# Designing a nanobody against a bacterial glutathione peroxidase

The surface this nanobody covers is a patch of β-strands, bordered by helices and loops, on a glutathione peroxidase from Pseudomonadota. It presents a mixture of aromatic, aliphatic and charged side chains.

Target sequence: MDLAQRFAGQPVLVVNTASHCGFTNQFKELEAIHQRYKDRGLKVVGFSSDDFDQEAESEAKAAEVCFVNFGVSFDMFATIPVRGAGAHPLFRELARQAEEPRWNFHKYVIDRDGKVVASFPSRTKPDAPDVIRAIEKVL

Starting binder: QVQLVESGGGLVQPGRSLRLSCAASGYNIRYYVMAWYRQAPGKQRELVASILGSFFTFYADSVKGRFTISRDNGKNTVYLQMNSLKPEDTAVYYCNVAGSPYWGQGTQVTVSS

Predicted starting complex, target first:
Amino acid sequence: MDLAQRFAGQPVLVVNTASHCGFTNQFKELEAIHQRYKDRGLKVVGFSSDDFDQEAESEAKAAEVCFVNFGVSFDMFATIPVRGAGAHPLFRELARQAEEPRWNFHKYVIDRDGKVVASFPSRTKPDAPDVIRAIEKVL
Amino acid sequence: QVQLVESGGGLVQPGRSLRLSCAASGYNIRYYVMAWYRQAPGKQRELVASILGSFFTFYADSVKGRFTISRDNGKNTVYLQMNSLKPEDTAVYYCNVAGSPYWGQGTQVTVSS
Repeated sequence: MDLAQRFAGQPVLVVNTASHCGFTNQFKELEAIHQRYKDRGLKVVGFSSDDFDQEAESEAKAAEVCFVNFGVSFDMFATIPVRGAGAHPLFRELARQAEEPRWNFHKYVIDRDGKVVASFPSRTKPDAPDVIRAIEKVL
Repeated sequence: QVQLVESGGGLVQPGRSLRLSCAASGYNIRYYVMAWYRQAPGKQRELVASILGSFFTFYADSVKGRFTISRDNGKNTVYLQMNSLKPEDTAVYYCNVAGSPYWGQGTQVTVSS
């Protein structure tokens, strides 16, 4: 898969997010990253996923209500599979280049050539110095 | 209640075109990764195309260049434009939220002389 073509040669931050509004800190951090870098060409895209939810339909609607009510200005999508054989092709390509998400808030920094130059686990905040350095390197 | 209703299938000759529609209710498709799958008799269901917002589309290699996925958020509807149809495209086509276990009845597409 040619991610550079898919993202029109933009650097991209892809984040597997939580599906609940109770995680407003992370949405705030991601929105701040979006606002900070949008004029320098960074595309921020969030995918809510909760592989441990028992009712995917109800989880998707809760996430949708959250996106509407919180009003993030970057692209955000509800409930896609992000790991395993059933993962969406985007996440299969991210796993091929780096690693599968192991939990919510896995982050991938993708350069203009469609290469994943860094990936970060859940415990690394979106605005952590390492994440910011990776973003700055691909701008 | 969430529903996805596929339509637009039919019997067509090779080389012709069809446009499939997927009307959604209970979802606001703007916030979902939407996809078309197909299942031929005796085969596993396969991803045909998916669309993420206005910036990312995916196509299976077998349909790339011939099929186009699109969406109309105002009508809450996803489309699959199928051009240059081949007998190998014969299948039941399903619309789905990507990764959802929910499947509707689908719409039959048959490409035959």

Numbering runs sequentially along each chain rather than following an antibody scheme. All structures and binding changes here are computational predictions, not experimental observations. Each trial mutates the baseline, meaning the best design so far.

## Trial 1: G26R

What happens when arginine replaces Gly26 in the binder's first complementarity-determining region, CDR1?

Result: Predicted binding is about the same, so the baseline stays. Gly26 hydrogen-bonds through its backbone to target Lys61, whereas Arg26 only grazes that residue. The bond appears dispensable.

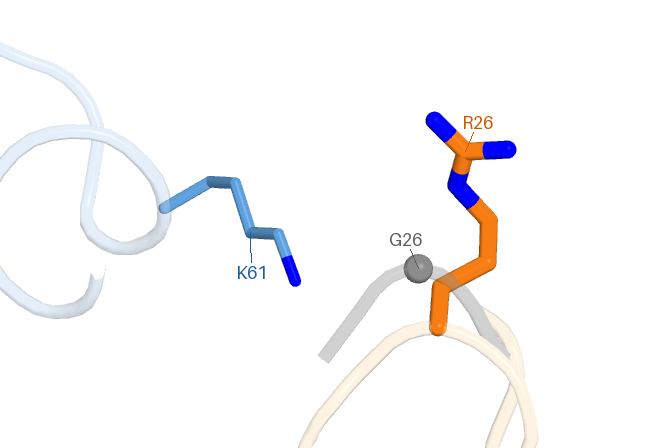
G26R beside target Lys61, with the old side chain gray, the new one orange and target residues blue. Only one of the repeated predictions is pictured each time, with dashes for its possible hydrogen bonds; a bond that most other predictions lack is treated as absent in the text.

## Trial 2: F56N

How does the binder fare with asparagine replacing Phe56 in CDR2?

Result: It is predicted to bind more weakly. Phe56 rests against target Met1, Arg6, Phe7 and Leu90. The variant cannot be placed reliably, but a small polar amide probably suits this largely nonpolar patch poorly.

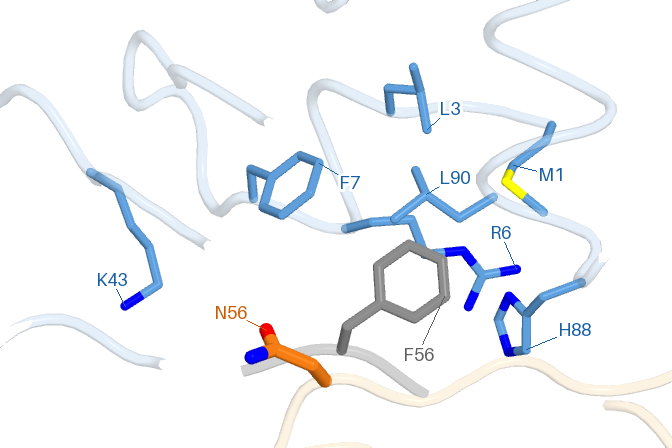
F56N laid onto the earlier pose, with target Met1, Arg6, Phe7 and Leu90.

## Trial 3: V33F and V97G

What follows from enlarging Val33 in CDR1 while reducing Val97 in CDR3 to glycine?

Result: The pair is predicted to impair binding. Val33 nestles against target Phe47, Phe77 and Ile80, while Val97 has no lasting target contact. The new pose is uncertain; crowding by phenylalanine or lost internal support for CDR3 could be responsible.

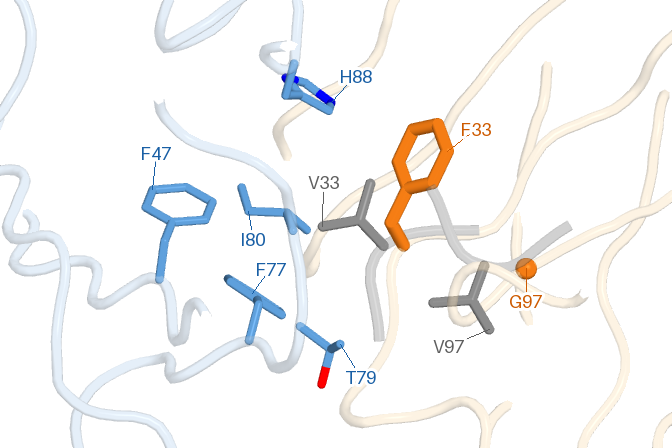
V33F and V97G, with target Phe47, Phe77 and Ile80.

## Trial 4: S50N

Does exchanging the hydroxyl of CDR2's Ser50 for an amide matter?

Result: S50N is predicted to weaken binding. Ser50 hydrogen-bonds to target His88. Asparagine's contacts are unresolved, but its longer side chain may not match that bond's geometry.

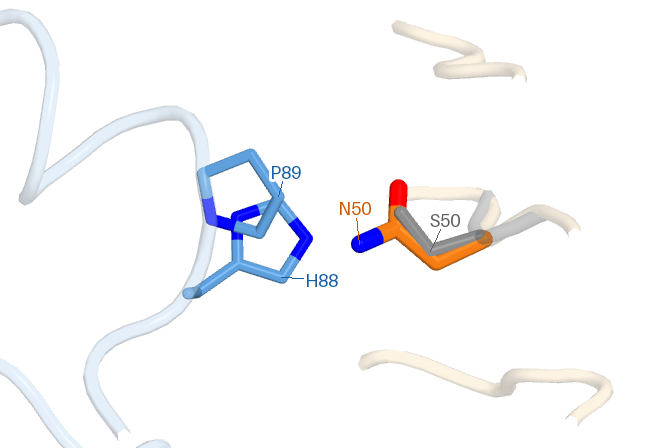
S50N laid onto the earlier pose, with target His88 and Pro89.

## Trial 5: S50T and F58Y

What if CDR2 gains a methyl group at position 50 and a hydroxyl at 58?

Result: Predicted binding is essentially unchanged, and the starting design remains the baseline. In it, Ser50 bonds to target His88 and Phe58 touches target Met1 and Pro89. The mutations preserve a hydroxyl and a ring, which might serve similar roles, though no dependable pose confirms this.

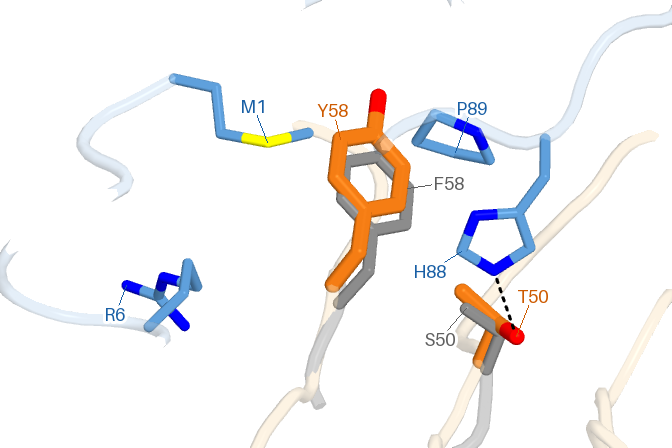
S50T and F58Y, with target Met1, Arg6, His88 and Pro89.

## Trial 6: Y31F and L52V

What comes of removing Tyr31's hydroxyl in CDR1 and shortening Leu52 in CDR2?

Result: This variant is predicted to bind far more tightly and becomes the baseline. Phe31 keeps the backbone hydrogen bond to target Ala78 and contact with Glu64, but here loses Phe67 and Val68. Val52 retains target Phe47 and Phe77 while releasing His88.

The pose also shifts: binder Val33 gains target His88, binder Phe58 gains target Leu3, and binder Phe56 leaves target Arg6. Smaller side chains may let the binder settle more snugly, but neither mutation can be credited alone.

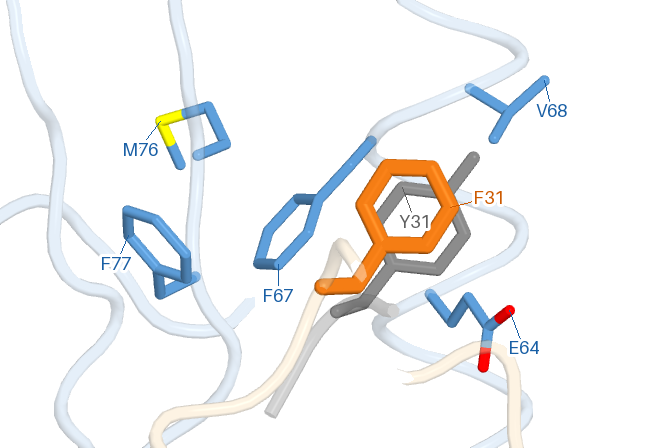
Y31F, with target Glu64, Phe67 and Val68.

## Trial 7: V33T

How does threonine, similar in shape, compare with Val33 in CDR1?

Result: The mutation is predicted to weaken binding greatly. Val33 sits among target Phe47, Phe77, Ile80 and His88. Threonine's placement is unclear, but swapping a methyl for a hydroxyl probably puts a polar group in a mostly hydrophobic setting, where shedding water is costly.

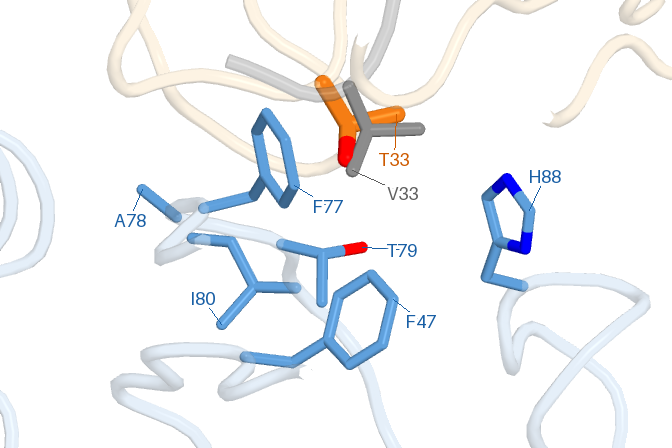
V33T, with target Phe47, Phe77, Ile80 and His88.

## Trial 8: V33L and V52L

What happens when Val33 in CDR1 and Val52 in CDR2 both become leucine?

Result: The design is predicted to bind much more weakly. Both valines press against target Phe47 and Phe77. No trustworthy pose emerges, but since leucine is also hydrophobic, size or shape is the likelier problem.

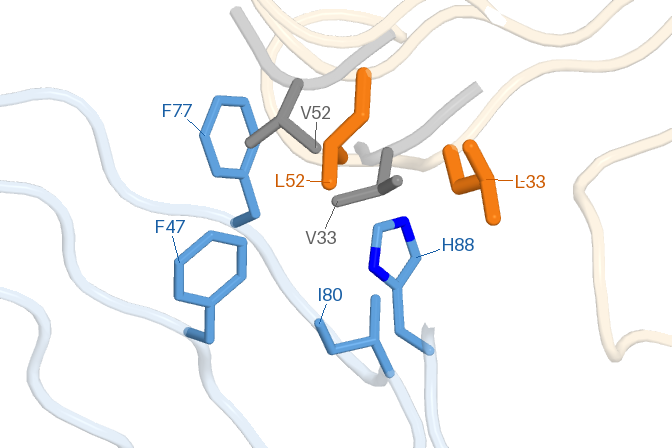
V33L and V52L, with target Phe47, Phe77, Ile80 and His88.

## Trial 9: F58Y

What does tyrosine at CDR2 position 58 do by itself?

Result: F58Y is predicted to improve binding and joins the baseline. In the previous baseline, Phe58 contacts target Met1, Leu3, His88, Pro89 and Leu90. Tyr58 keeps only Pro89, while binder Phe56 regains target Arg6. These contacts do not readily explain the gain.

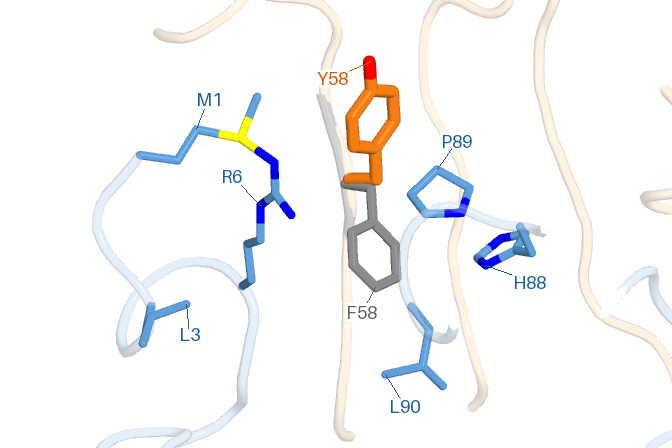
F58Y, with target Met1, Leu3, Arg6, His88, Pro89 and Leu90.

## Trial 10: F31Y and V52L

How does restoring the original Tyr31 in CDR1 and Leu52 in CDR2 affect this baseline?

Result: The reversal is predicted to impair binding severely. Phe31 contacts target Glu64, Val68 and Ala78, and Val52 meets target Phe47 and Phe77; their replacements cannot be positioned with confidence. This supports trial 6 without separating the two mutations.

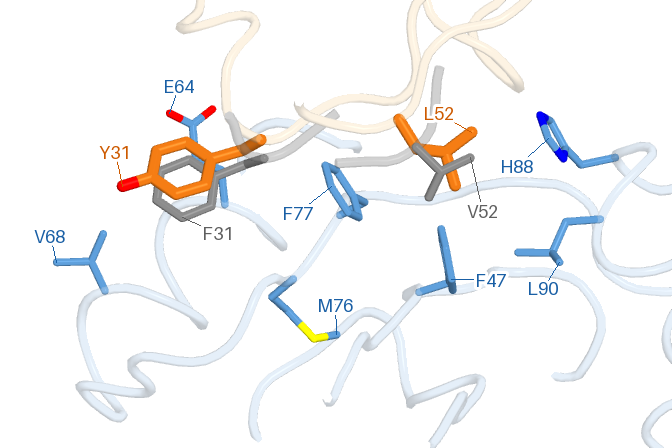
F31Y and V52L, with target Phe47, Glu64, Val68 and Phe77.

## Trial 11: F56W

What is the effect of a larger aromatic at CDR2 position 56?

Result: Tryptophan is predicted to weaken binding. It keeps Phe56's contacts with target Arg6, Phe7, His88 and Leu90 and adds Pro89, while binder Lys64 reaches target Ala4. The added contacts leave the loss unexplained, though the bulkier ring may fit with some strain.

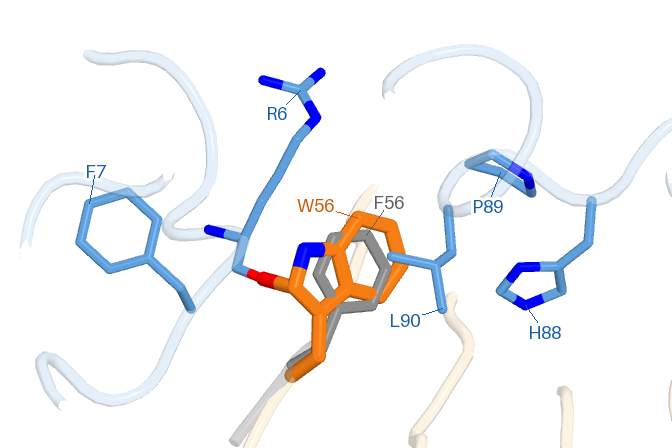
F56W, with target Arg6, Phe7, His88, Pro89 and Leu90.

## Trial 12: F31L and G53Q

What if leucine replaces Phe31 in CDR1 and glutamine replaces Gly53 in CDR2?

Result: Together they are predicted to weaken binding sharply. Phe31 lies against target Glu64 and Val68 and bonds to Ala78's backbone, while Gly53 just brushes target Phe77. With the new arrangement uncertain, either the missing ring or added bulk at 53 could be the cause.

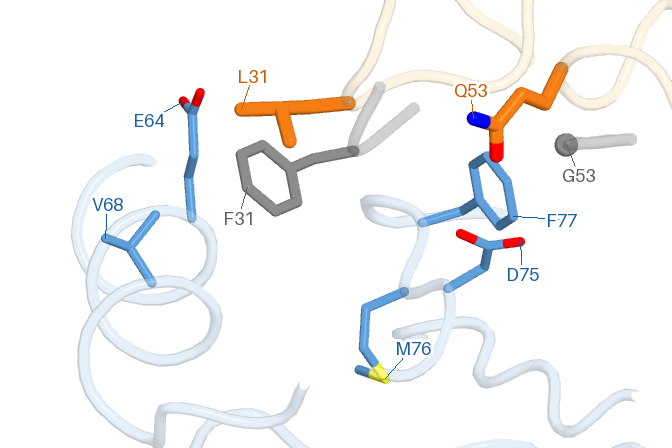
F31L and G53Q, with target Glu64, Val68 and Phe77.

## Trial 13: G26R and Y102K

How does the binder respond to positive charges at position 26 in CDR1 and 102 in CDR3?

Result: It is predicted to bind more tightly, and both mutations enter the baseline. Gly26's backbone bond to target Lys61 disappears, and Arg26, Tyr102 and Lys102 all lack persistent target contacts, so direct contacts offer no explanation.

Longer-range attraction to target Glu55 and Glu57 is one possibility. Trial 1 hints that Y102K matters more, but it tested G26R on a different baseline.

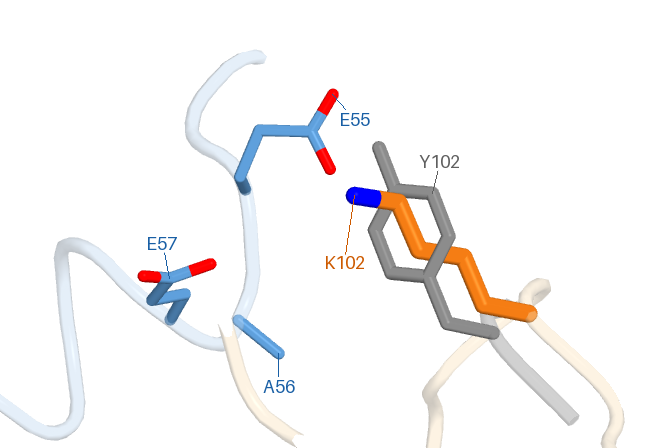
Y102K, with target Glu55, Ala56 and Glu57.

## Trial 14: V33I and Y58G

What follows when CDR1's Val33 grows by one carbon and CDR2's Tyr58 loses its side chain?

Result: The variant is predicted to bind far more weakly. Val33 contacts target Phe47, Phe77, Ile80 and His88, and Tyr58 now leans on target Arg6 and Pro89. The variant's pose is unresolved; crowding at 33, lost packing at 58, or both may contribute.

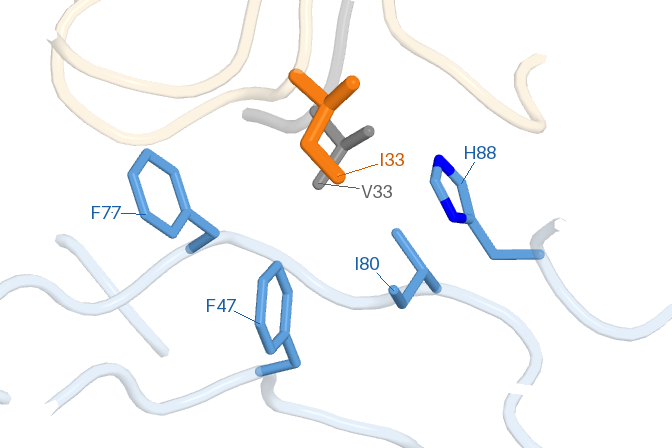
V33I, with target Phe47, Phe77, Ile80 and His88.

## Trial 15: F55W and G99V

What do larger side chains at position 55 in CDR2 and 99 in CDR3 bring?

Result: They are predicted to impair binding. Trp55 keeps Phe55's backbone bond to target Ala8 and its contacts with Lys43, Val45 and Leu90, but trades Phe7, Val12 and Val14 for Phe47. Where Gly99 scarcely reaches target Pro81, Val99 meets Thr79, Ile80 and Pro81. Binder Phe56 also loses target Pro89. The new packing apparently fails to compensate, though either mutation could be responsible.

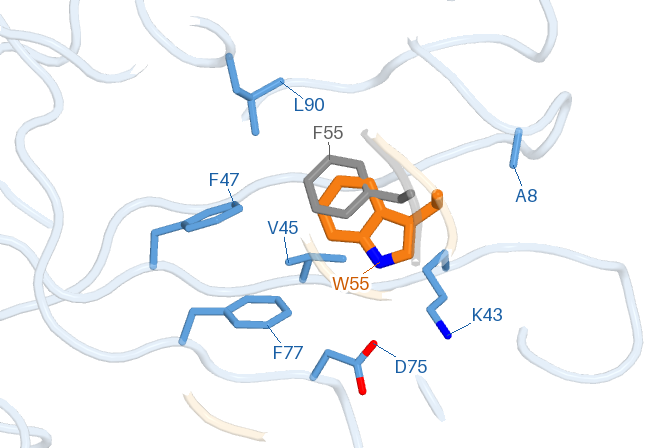
F55W, with target Ala8, Lys43, Val45, Phe47 and Leu90.

## Trial 16: V52S and G53S

How do two neighbouring serines in CDR2 fare?

Result: They are predicted to weaken binding substantially. Val52 covers target Phe47 and Phe77, and Gly53 lightly touches the latter. No reliable pose results, but serines would probably cover those rings poorly, and replacing glycine may restrict the loop.

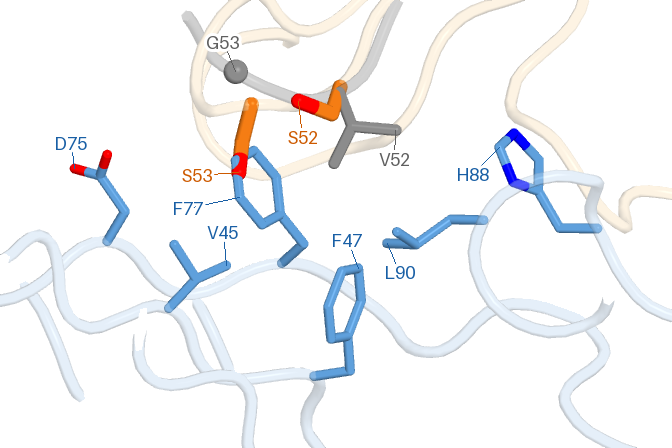
V52S and G53S laid onto the earlier pose, with target Phe47 and Phe77.

## Trial 17: V52E

What happens with glutamate at CDR2 position 52?

Result: V52E is predicted to impair binding greatly. Although the variant's contacts are unknown, taking valine's place against target Phe47 and Phe77 would likely bury a charge on a nonpolar surface.

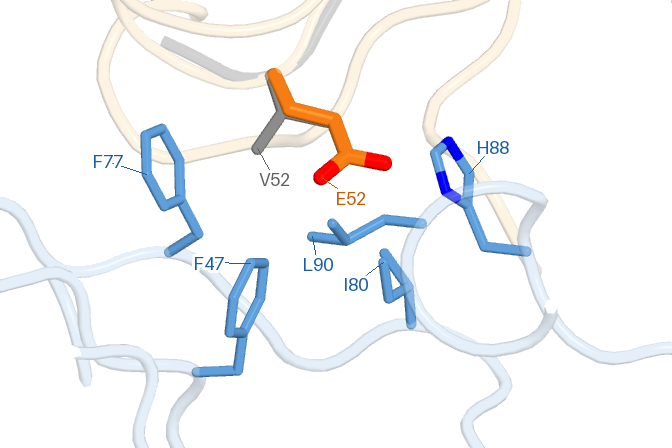
V52E laid onto the earlier pose, with target Phe47, Phe77 and His88.

## The final design

The best design comes from trial 13 and carries G26R, Y31F, L52V, F58Y and Y102K. It is predicted to bind far more tightly than the start, with a confidently modelled interface.

Final binder: QVQLVESGGGLVQPGRSLRLSCAASRYNIRFYVMAWYRQAPGKQRELVASIVGSFFTYYADSVKGRFTISRDNGKNTVYLQMNSLKPEDTAVYYCNVAGSPKWGQGTQVTVSS

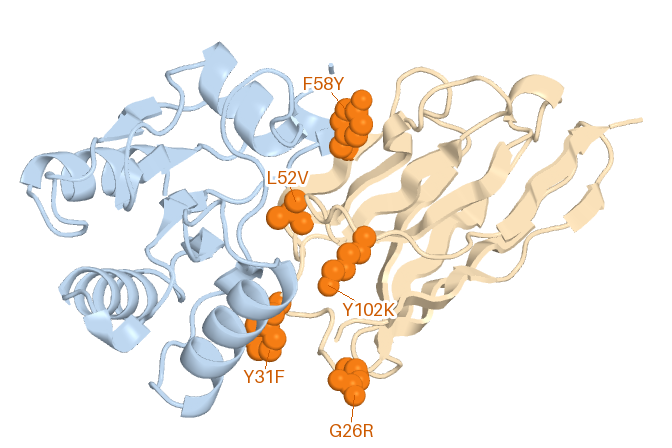
The final complex, with the target pale blue, the binder pale orange and side chains that differ from the start as orange spheres.

## What this target wants from a binder

The predictions favor a largely hydrophobic interface carried by CDR1 and CDR2. Compact valines at binder positions 33 and 52 cover target Phe47 and Phe77, while a small hydroxyl side chain at 50 bonds to target His88.

Aromatics surround them. Binder Phe55 meets target Phe7, Val12, Val14 and Val45; binder Phe56 spans target Arg6, Phe7 and His88 through Leu90; and binder Tyr58 rests on target Arg6 and Pro89. Binder Phe31, favored together with Val52, contacts target Glu64 and Phe67. Backbone hydrogen bonds link binder positions 31, 55 and 57 to target Ala78, Ala8 and Arg6, respectively. Arg26 and Lys102 on the binder are favored as a pair despite lacking steady contacts.

The predictions argue against polar residues at 33 and 56, negative charge at 52, asparagine at 50 and tryptophan at 56. Enlarging 33 or 55 and replacing Gly53 also look unfavorable, though these are tested only in combinations. Fit appears to matter more than added contact.